# Single replacements in a nanobody against an Xre-like antitoxin protein

The target was an antitoxin Xre-like helix-turn-helix domain-containing protein from Burkholderiaceae.

Target sequence: MLLVSPEQIAAVMALPRVPHSVAELDAQVRDGLPKSALREGVEHATRSAEERRALLARIVPEATFKRRRDKLSPDESEKTERLARIVATARYVWDDEGDAREFLNTMHPLLEGRTP

Starting nanobody, numbered sequentially along the chain: QVQLQESGGGLVQAGGSLRLSCAVSGSIFGIAFLDWYRQAPGKQRELVASLLDDGLSMYADSVKGRFTITRDNAKNTVYLQMNSLKPEDTAVYYCHAVSKRSTSGHRGRRYWGQGTQVTVSS

Predicted starting complex, target first:
């Protein structure tokens, strides 16, 4: 059983069509999530512009992202949904967006493994 | 409320394998994040692997493809299977858990094990 609902995951990504089941969410991911889903996901996961750029770059090169018109690739969409699940879970645990961001960046860093 | 006890550490030759266990007192179903961290001498503690309640796993780049995090709900135990070990994997490994929200609390709590030493000789 999921700890967080498809609706909560979709809210992190601000999806225009709210899925009401795992199957609906999975279908949207396979079809390609809107580019804004990644932008929203990294915004909720990070505390600074530098952190946002670094996290976004782990999912899609920044130049490639800028060239996207509407949708992410299926692979990028899967990674975006994974990010949104992590964010939604942290928001559930901490019941506060700021605390969730801090946890994700200091105790459970999403940027682990990147060397400046 | 939650106590974590690691076991399975030891000395192993490079290229070898080791399986760490973390026994969770209480219910593993009350945990949102089940994690392994490690800390090498003189280094900061780093996240190695994480397993969310829904089965999503994630790994540090340095161990991806070599380490696998799993859980056995019936035994209230989390495992870290470590294959193709390298000397740079030498560290104290810590089990870490973040609990779900309780009905009496409005946020989860973090719990740490005492750590288990892994030493990989060249």
């Amino acid at each position: 059983m999921l700890l967080v609902s498809p609706e909560q995951i979709a809210a992190v990504m601000a999806l225009p069509r709210v899925p009401h089941s795992v199957a609906e969410l999975d279908a949207q991911v396979r079809d390609g999530l809107p580019k804004s889903a990644l932008r929203e996901g990294v915004e909720h996961a990070t505390r600074s512009a530098e952190e946002r750029r670094a996290l976004l770059a782990r999912i899609v090169p920044e130049a490639t992202f800028k060239r996207r018109r509407d949708k992410l690739s299926p692979d990028e969409s899967e990674k975006t949904e994974r990010l949104a699940r992590i964010v939604a879970t942290a928001r559930y645990v901490w019941d506060d967006e700021g605390d969730a961001r801090e946890f994700l960046n200091t105790m459970h860093p999403l940027l682990e493994g990147r060397t400046p | 409320q939650v106590q974590l006890q690691e076991s399975g550490g030891g000395l192993v030759q490079a290229g070898g394998s080791l399986r760490l266990s973390c026994a969770v007192s209480g219910s593993i179903f009350g945990i949102a994040f089940l994690d392994w961290y490690r800390q090498a001498p003189g280094k900061q503690r780093e996240l190695v692997a994480s397993l969310l309640d829904d089965g999503l796993s994630m790994y540090a780049d340095s161990v991806k493809g070599r380490f696998t995090i799993t859980r056995d709900n019936a035994k209230n135990t989390v495992y870290l299977q470590m294959n193709s070990l390298k000397p740079e994997d030498t560290a104290v490994y810590y089990c870490h858990a973040v609990s779900k929200r309780s009905t009496s609390g409005h946020r989860g709590r973090r719990y740490w094990g005492q750590g288990t030493q892994v030493t990989v000789s060249s």

All structures and binding outcomes here are predictions, with no experimental measurements behind them.

## Design 1: Leu56→Arg

Leu56, in the binder's CDR2, lay against target Arg82 and Ile86. With arginine in its place, the design was predicted to bind far worse than the starting nanobody, which remained the incumbent (the best design so far). No reliable binding arrangement emerged. The likely problem was putting a charge where a hydrophobic side chain had covered the target helix.

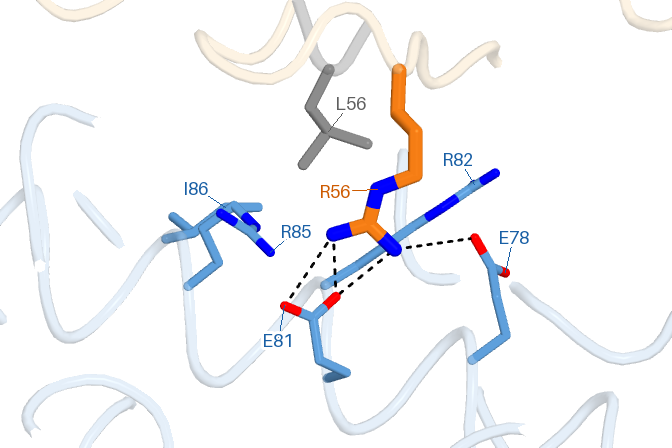
Leu56→Arg near target Glu78, Glu81, Arg82, Arg85 and Ile86, with the old side chain gray, the new one orange and target residues blue. Throughout, dashed lines are the polar contacts of just the one model drawn; the description keeps to bonds found in a majority of the models.

## Design 2: Phe33→Thr

In CDR1, Phe33 rested on target Thr89, Ala90 and Phe103. Predicted affinity was much lower with threonine, and the replacement was dropped. The nanobody could no longer be placed with confidence. A small, partly polar side chain probably could not cover the largely nonpolar patch beneath the aromatic ring.

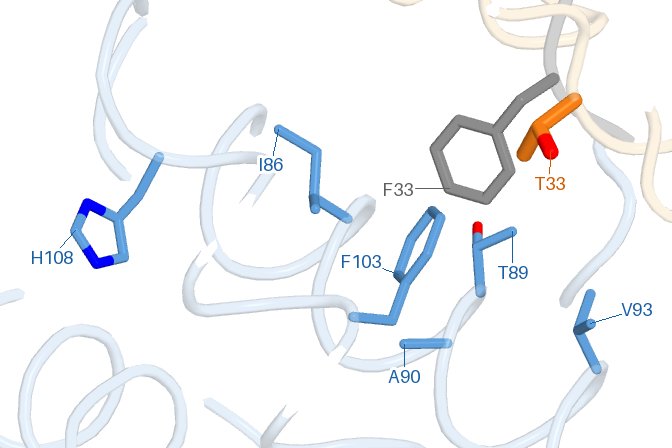
Phe33→Thr with target Ile86, Thr89, Ala90, Val93, Phe103 and His108.

## Design 3: Gly108→Tyr

Gly108 in CDR3 made a backbone-to-backbone hydrogen bond with target Val93. Tyrosine here was expected to reduce affinity sharply, so the incumbent stayed. The modelled complex was too uncertain to interpret. Glycine allows close approaches and unusual backbone angles, and a bulky residue may have kept the loop from forming that bond.

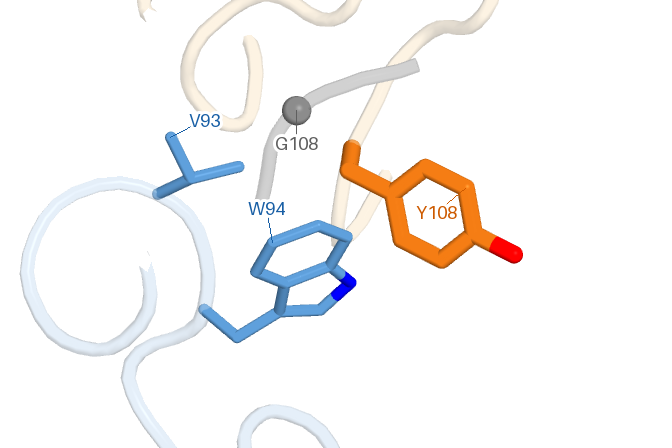
Gly108→Tyr beside target Val93 and Trp94.

## Design 4: Asp35→Leu

Leucine replaced CDR1 Asp35, which had no consistent contact with the target. Predicted affinity was essentially unchanged, and the aspartate was kept. The leucine only grazed target Phe103 and Met107, presumably burying too little surface to matter.

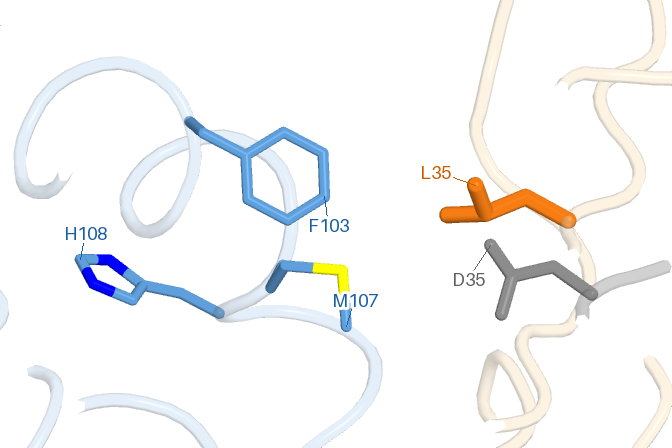
Asp35→Leu with target Phe103, Met107 and His108.

## Design 5: Leu52→Pro

CDR2 Leu52 made a hydrophobic contact with target Ile86. Proline was predicted to impair binding severely and was not retained. The design had no dependable docked position. Proline has less reach than leucine, restricts the backbone and lacks an amide hydrogen, so it may have disturbed both the contact and the shape of CDR2.

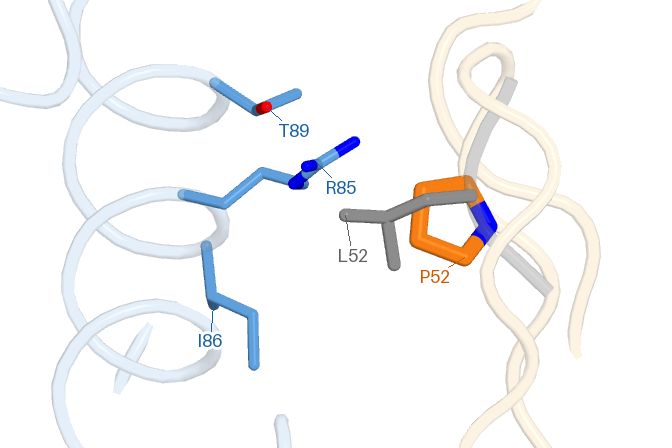
Leu52→Pro near target Arg85, Ile86 and Thr89.

## Design 6: Asp54→Pro

Asp54, also in CDR2, touched target Leu2 and formed a salt bridge with target Arg85. The predicted effect of proline was negative, leaving the incumbent in place. How this variant would sit on the target was unclear. Proline cannot make the salt bridge, which was a plausible cause, although loop strain could also have contributed.

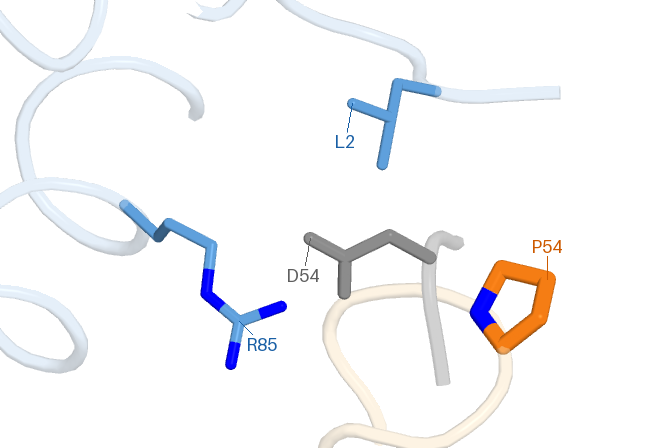
Asp54→Pro laid onto the earlier design's pose, with target Leu2 and Arg85.

## Design 7: Arg110→Glu

This replacement reversed the charge of CDR3 Arg110, which leaned on target Trp94. The design was predicted to bind better and became the incumbent.

Glu110 still lay against Trp94, so that contact did not require a positive charge. Elsewhere, binder Arg107 gained a contact with target Asp99. One possibility is that glutamate eased repulsion within the arginine-rich CDR3 and helped the loop settle against the target.

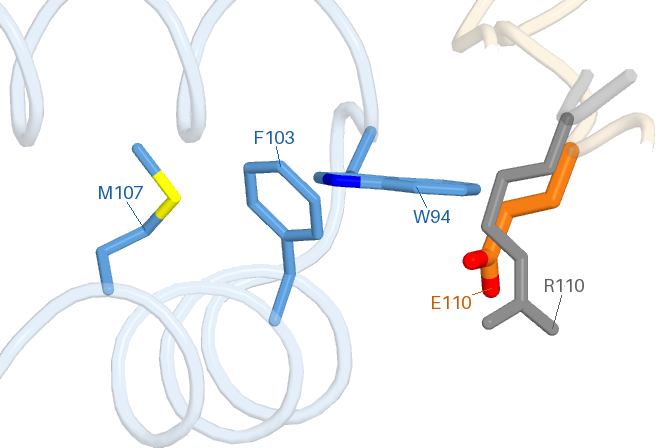
Arg110→Glu with target Trp94, Phe103 and Met107.

## Design 8: Lys100→Arg

In the new incumbent, CDR3 Lys100 touched target Leu3. Exchanging it for arginine was expected to enhance affinity greatly, and this design, carrying Glu110 and Arg100, took over as the incumbent.

Arg100 lay against target Tyr92 and formed a salt bridge with target Asp95, and the nanobody shifted. Binder Phe33 gained contacts with target Val93 and His108, while binder Asp35 now hydrogen-bonded to that histidine. In exchange, binder Phe33 and Leu47 left target Met107, and binder Val98 left target Trp94.

Since the charge was the same, shape probably made the difference. Arginine's flat guanidinium group can rest on an aromatic ring while pairing with a carboxylate, which may have favored a better fit across the interface.

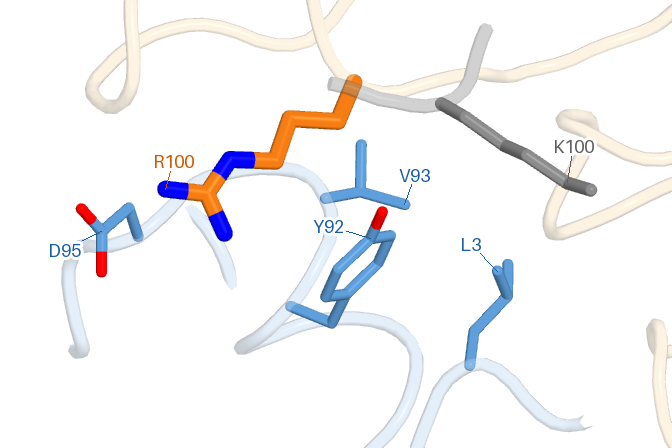
Lys100→Arg among target Leu3, Tyr92, Val93 and Asp95.

## Design 9: Asp53→Ala

CDR2 Asp53 touched target Leu3 and hydrogen-bonded to its backbone. With alanine, predicted affinity was far lower than the incumbent's, and the design was set aside.

Ala53 still touched Leu3 and made a backbone hydrogen bond with target Met1, but the nanobody moved. Despite new contacts with target Leu2 and Met107, binder Phe33 lost target Val93 and His108, and binder Asp35 lost its bond to that histidine. The aspartate's hydrogen bond had probably helped hold the binder in register.

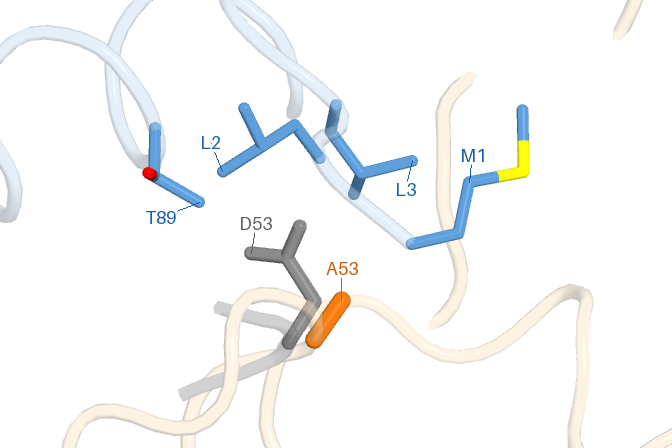
Asp53→Ala with target Met1, Leu2, Leu3 and Thr89.

## Design 10: Met58→Arg

Met58 in the binder's CDR2 spanned target Ile86 and Leu110. Arginine was predicted to bind about equally well, so methionine stayed.

The new side chain kept the Ile86 contact, reached target Leu111 and hydrogen-bonded to target His108, while binder Leu52 picked up target Arg85. Arginine's long aliphatic stem apparently stood in for methionine, with no net gain from the new contacts.

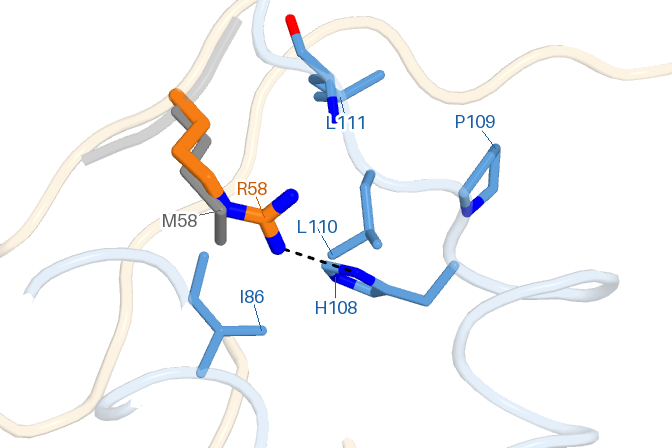
Met58→Arg with target Ile86, His108, Pro109, Leu110 and Leu111.

## Design 11: Met58→Thr

The same methionine, lying across target Ile86 and Leu110, was next changed to threonine. This was predicted to impair binding and was not adopted. Thr58 reached only Leu110, and binder Leu52 lost target Thr89. The shorter, branched side chain seemed unable to extend to Ile86.

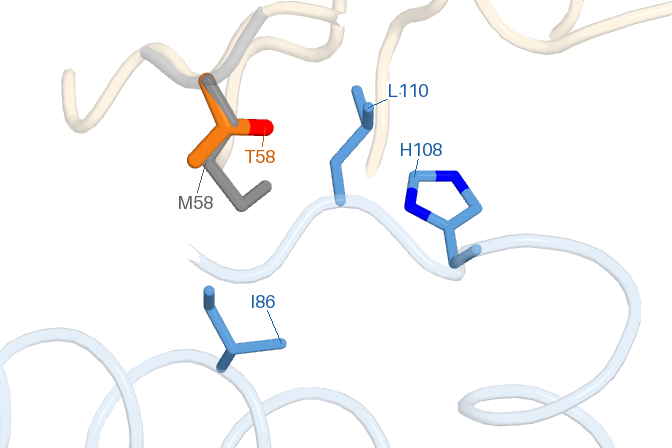
Met58→Thr near target Ile86, His108 and Leu110.

## Design 12: Phe33→Ile

In the incumbent, binder Phe33 contacted target Thr89, Ala90, Val93, Phe103 and His108. The predicted effect of isoleucine was strongly negative, and phenylalanine was kept.

Ile33 held on to only Thr89 and Phe103. The nanobody shifted, gaining contacts with target Leu3 and Met107 but losing the hydrogen bonds from binder Asp35 to target His108 and from binder Tyr37 to the Met107 backbone. Hydrophobicity alone appeared insufficient, and the site probably needed the breadth of an aromatic ring.

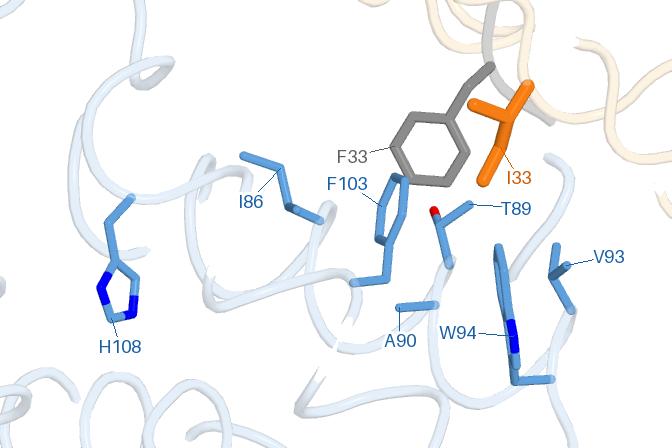
Phe33→Ile with target Ile86, Thr89, Ala90, Val93, Trp94, Phe103 and His108.

## Design 13: Leu56→Glu

Glutamate replaced binder Leu56, which by now nestled against target Arg82, Arg85 and Ile86. The design was predicted to bind much worse, and the incumbent stood.

Glu56 formed a salt bridge with Arg82 but gave up leucine's packing. The binder repositioned, picking up contacts with target Leu3, Trp94 and Met107 while its Phe33 and Asp35 lost target His108. With both arginine and glutamate faring badly, this position likely needed a nonpolar group against Ile86 and the stems of the target arginines.

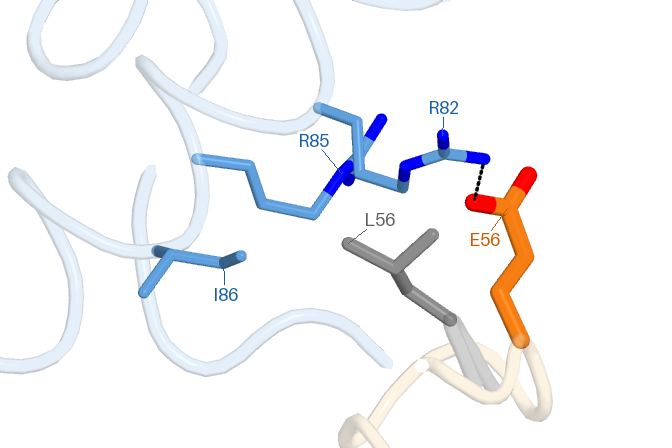
Leu56→Glu beside target Arg82, Arg85 and Ile86.

## Design 14: Gly105→Ser

CDR3 Gly105 only brushed target Trp94 and Asp95. The predicted effect of serine was neutral, and it was not carried forward.

Ser105 made no lasting target contact. Binder Glu110 gained target Phe103, while binder Phe33 and Leu52 lost target Val93 and Thr89, respectively. This part of the loop was probably peripheral enough to accept a small side chain.

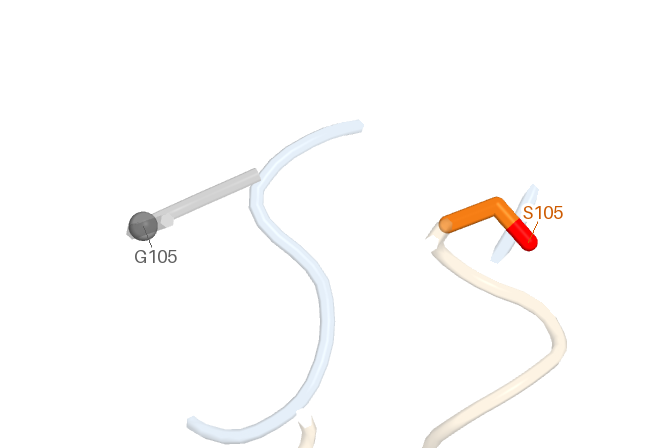
Gly105→Ser with the old binder laid onto the new pose and no target residue near enough to draw.

## Design 15: Phe29→Tyr

This replacement added a hydroxyl to CDR1 Phe29, which had no persistent target contact. It was expected to reduce affinity greatly, so the incumbent remained.

Tyr29 did not engage the target either. Binder Arg100 and Arg101 gained contacts, whereas binder Phe33 and Val98 lost target Val93 and binder Leu52 lost target Thr89. These changes did not clearly explain so large a drop. The hydroxyl may have disturbed the internal packing of CDR1.

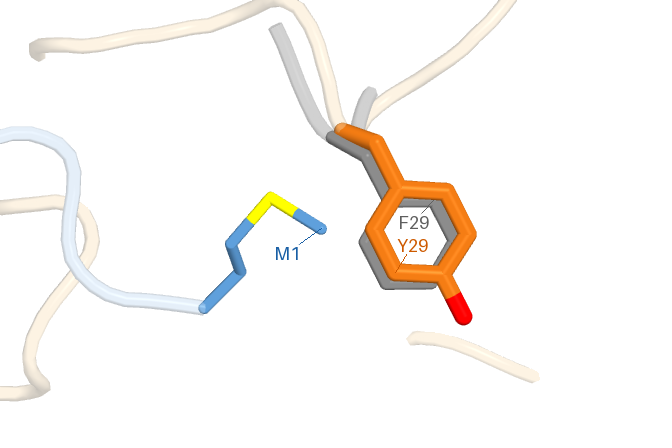
Phe29→Tyr with target Met1.

## Design 16: Phe33→Asn

Asparagine replaced the binder's Phe33 ring, which sat among target Thr89, Ala90, Val93, Phe103 and His108. Predicted affinity was far lower, and the replacement was discarded. No trustworthy complex was obtained. As with threonine and isoleucine, a smaller side chain probably left the site underfilled, and burying a polar amide may have added to the cost.

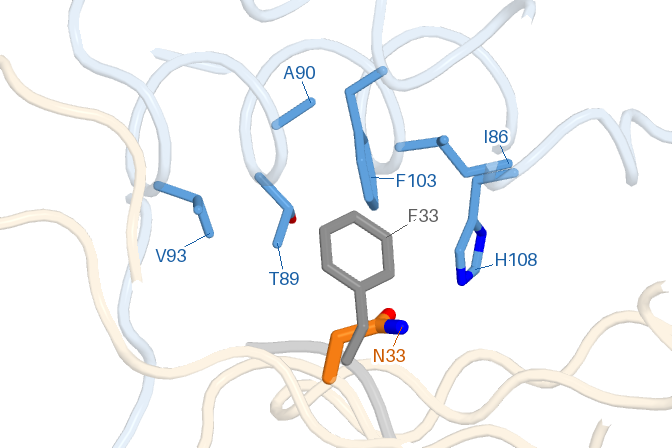
Phe33→Asn laid onto the earlier design's pose, with target Ile86, Thr89, Ala90, Val93, Phe103 and His108.

## Design 17: Met58→Asn

Binder Met58, still touching target Ile86 and Leu110, was changed to asparagine. The design was predicted to bind worse than the incumbent and was not kept.

Asn58 hydrogen-bonded to target Arg82 but lost the hydrophobic contacts. Losses elsewhere included the salt bridge between binder Arg100 and target Asp95. Across the replacements at this position, length seemed decisive: methionine and arginine reached Ile86, while threonine and asparagine did not.

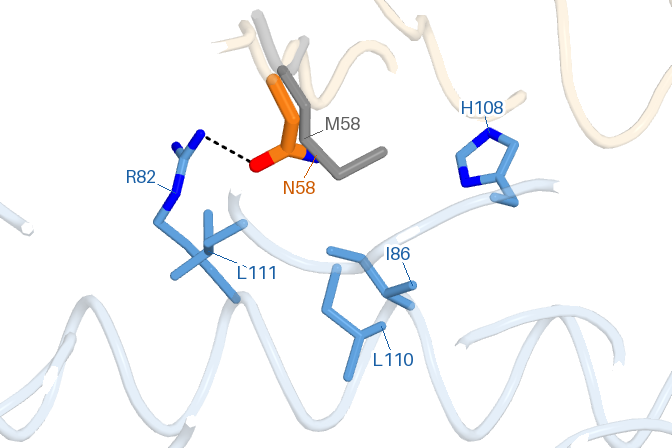
Met58→Asn with target Arg82, Ile86, His108, Leu110 and Leu111.

## The final design: Arg110→Glu and Lys100→Arg

Design 8 was the best overall. It carried Arg110→Glu and Lys100→Arg, had a confidently modelled interface, and was predicted to bind far better than the starting nanobody.

Final sequence: QVQLQESGGGLVQAGGSLRLSCAVSGSIFGIAFLDWYRQAPGKQRELVASLLDDGLSMYADSVKGRFTITRDNAKNTVYLQMNSLKPEDTAVYYCHAVSRRSTSGHRGREYWGQGTQVTVSS

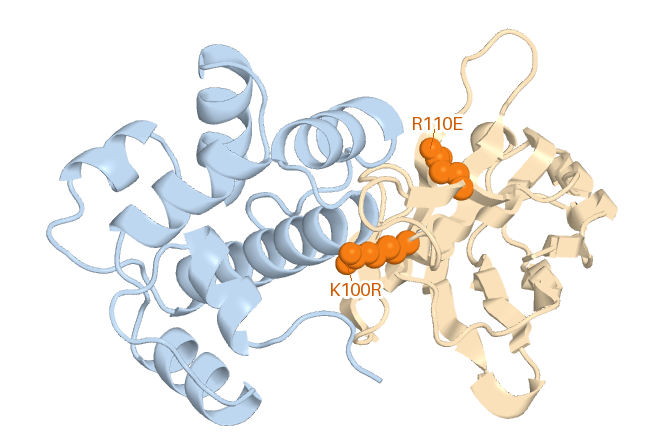
The whole final complex, with the target pale blue, the binder pale orange, and binder Arg100 and Glu110 as orange spheres.

## What this target wants from a binder

The predictions favored a nonpolar center, with a broad aromatic ring at binder position 33 against target Thr89, Ala90, Val93, Phe103 and His108. Beside it, target Ile86 was best covered by leucines at binder positions 52 and 56 and a long side chain, methionine or arginine, at 58.

Around that center, the favored design placed polar anchors. Binder Asp53 bonded to the backbone of target Leu3, binder Asp54 paired with target Arg85, and binder Gly108 met the backbone of target Val93. The largest predicted gain came from arginine at binder position 100, against target Tyr92 and Asp95, and glutamate was preferred to arginine at binder position 110, beside target Trp94. In the final model, binder Asp35, Tyr37, Leu47 and Ser50 also held the target stretch from Met107 to Leu110, though none was varied in that arrangement.

The predictions disfavored smaller, nonaromatic residues at binder position 33, either charge at 56, short side chains at 58, alanine at 53, proline at 52 or 54, and tyrosine at 29 or 108. At positions 56 and 58, a new salt bridge or hydrogen bond did not appear to repay the loss of hydrophobic packing.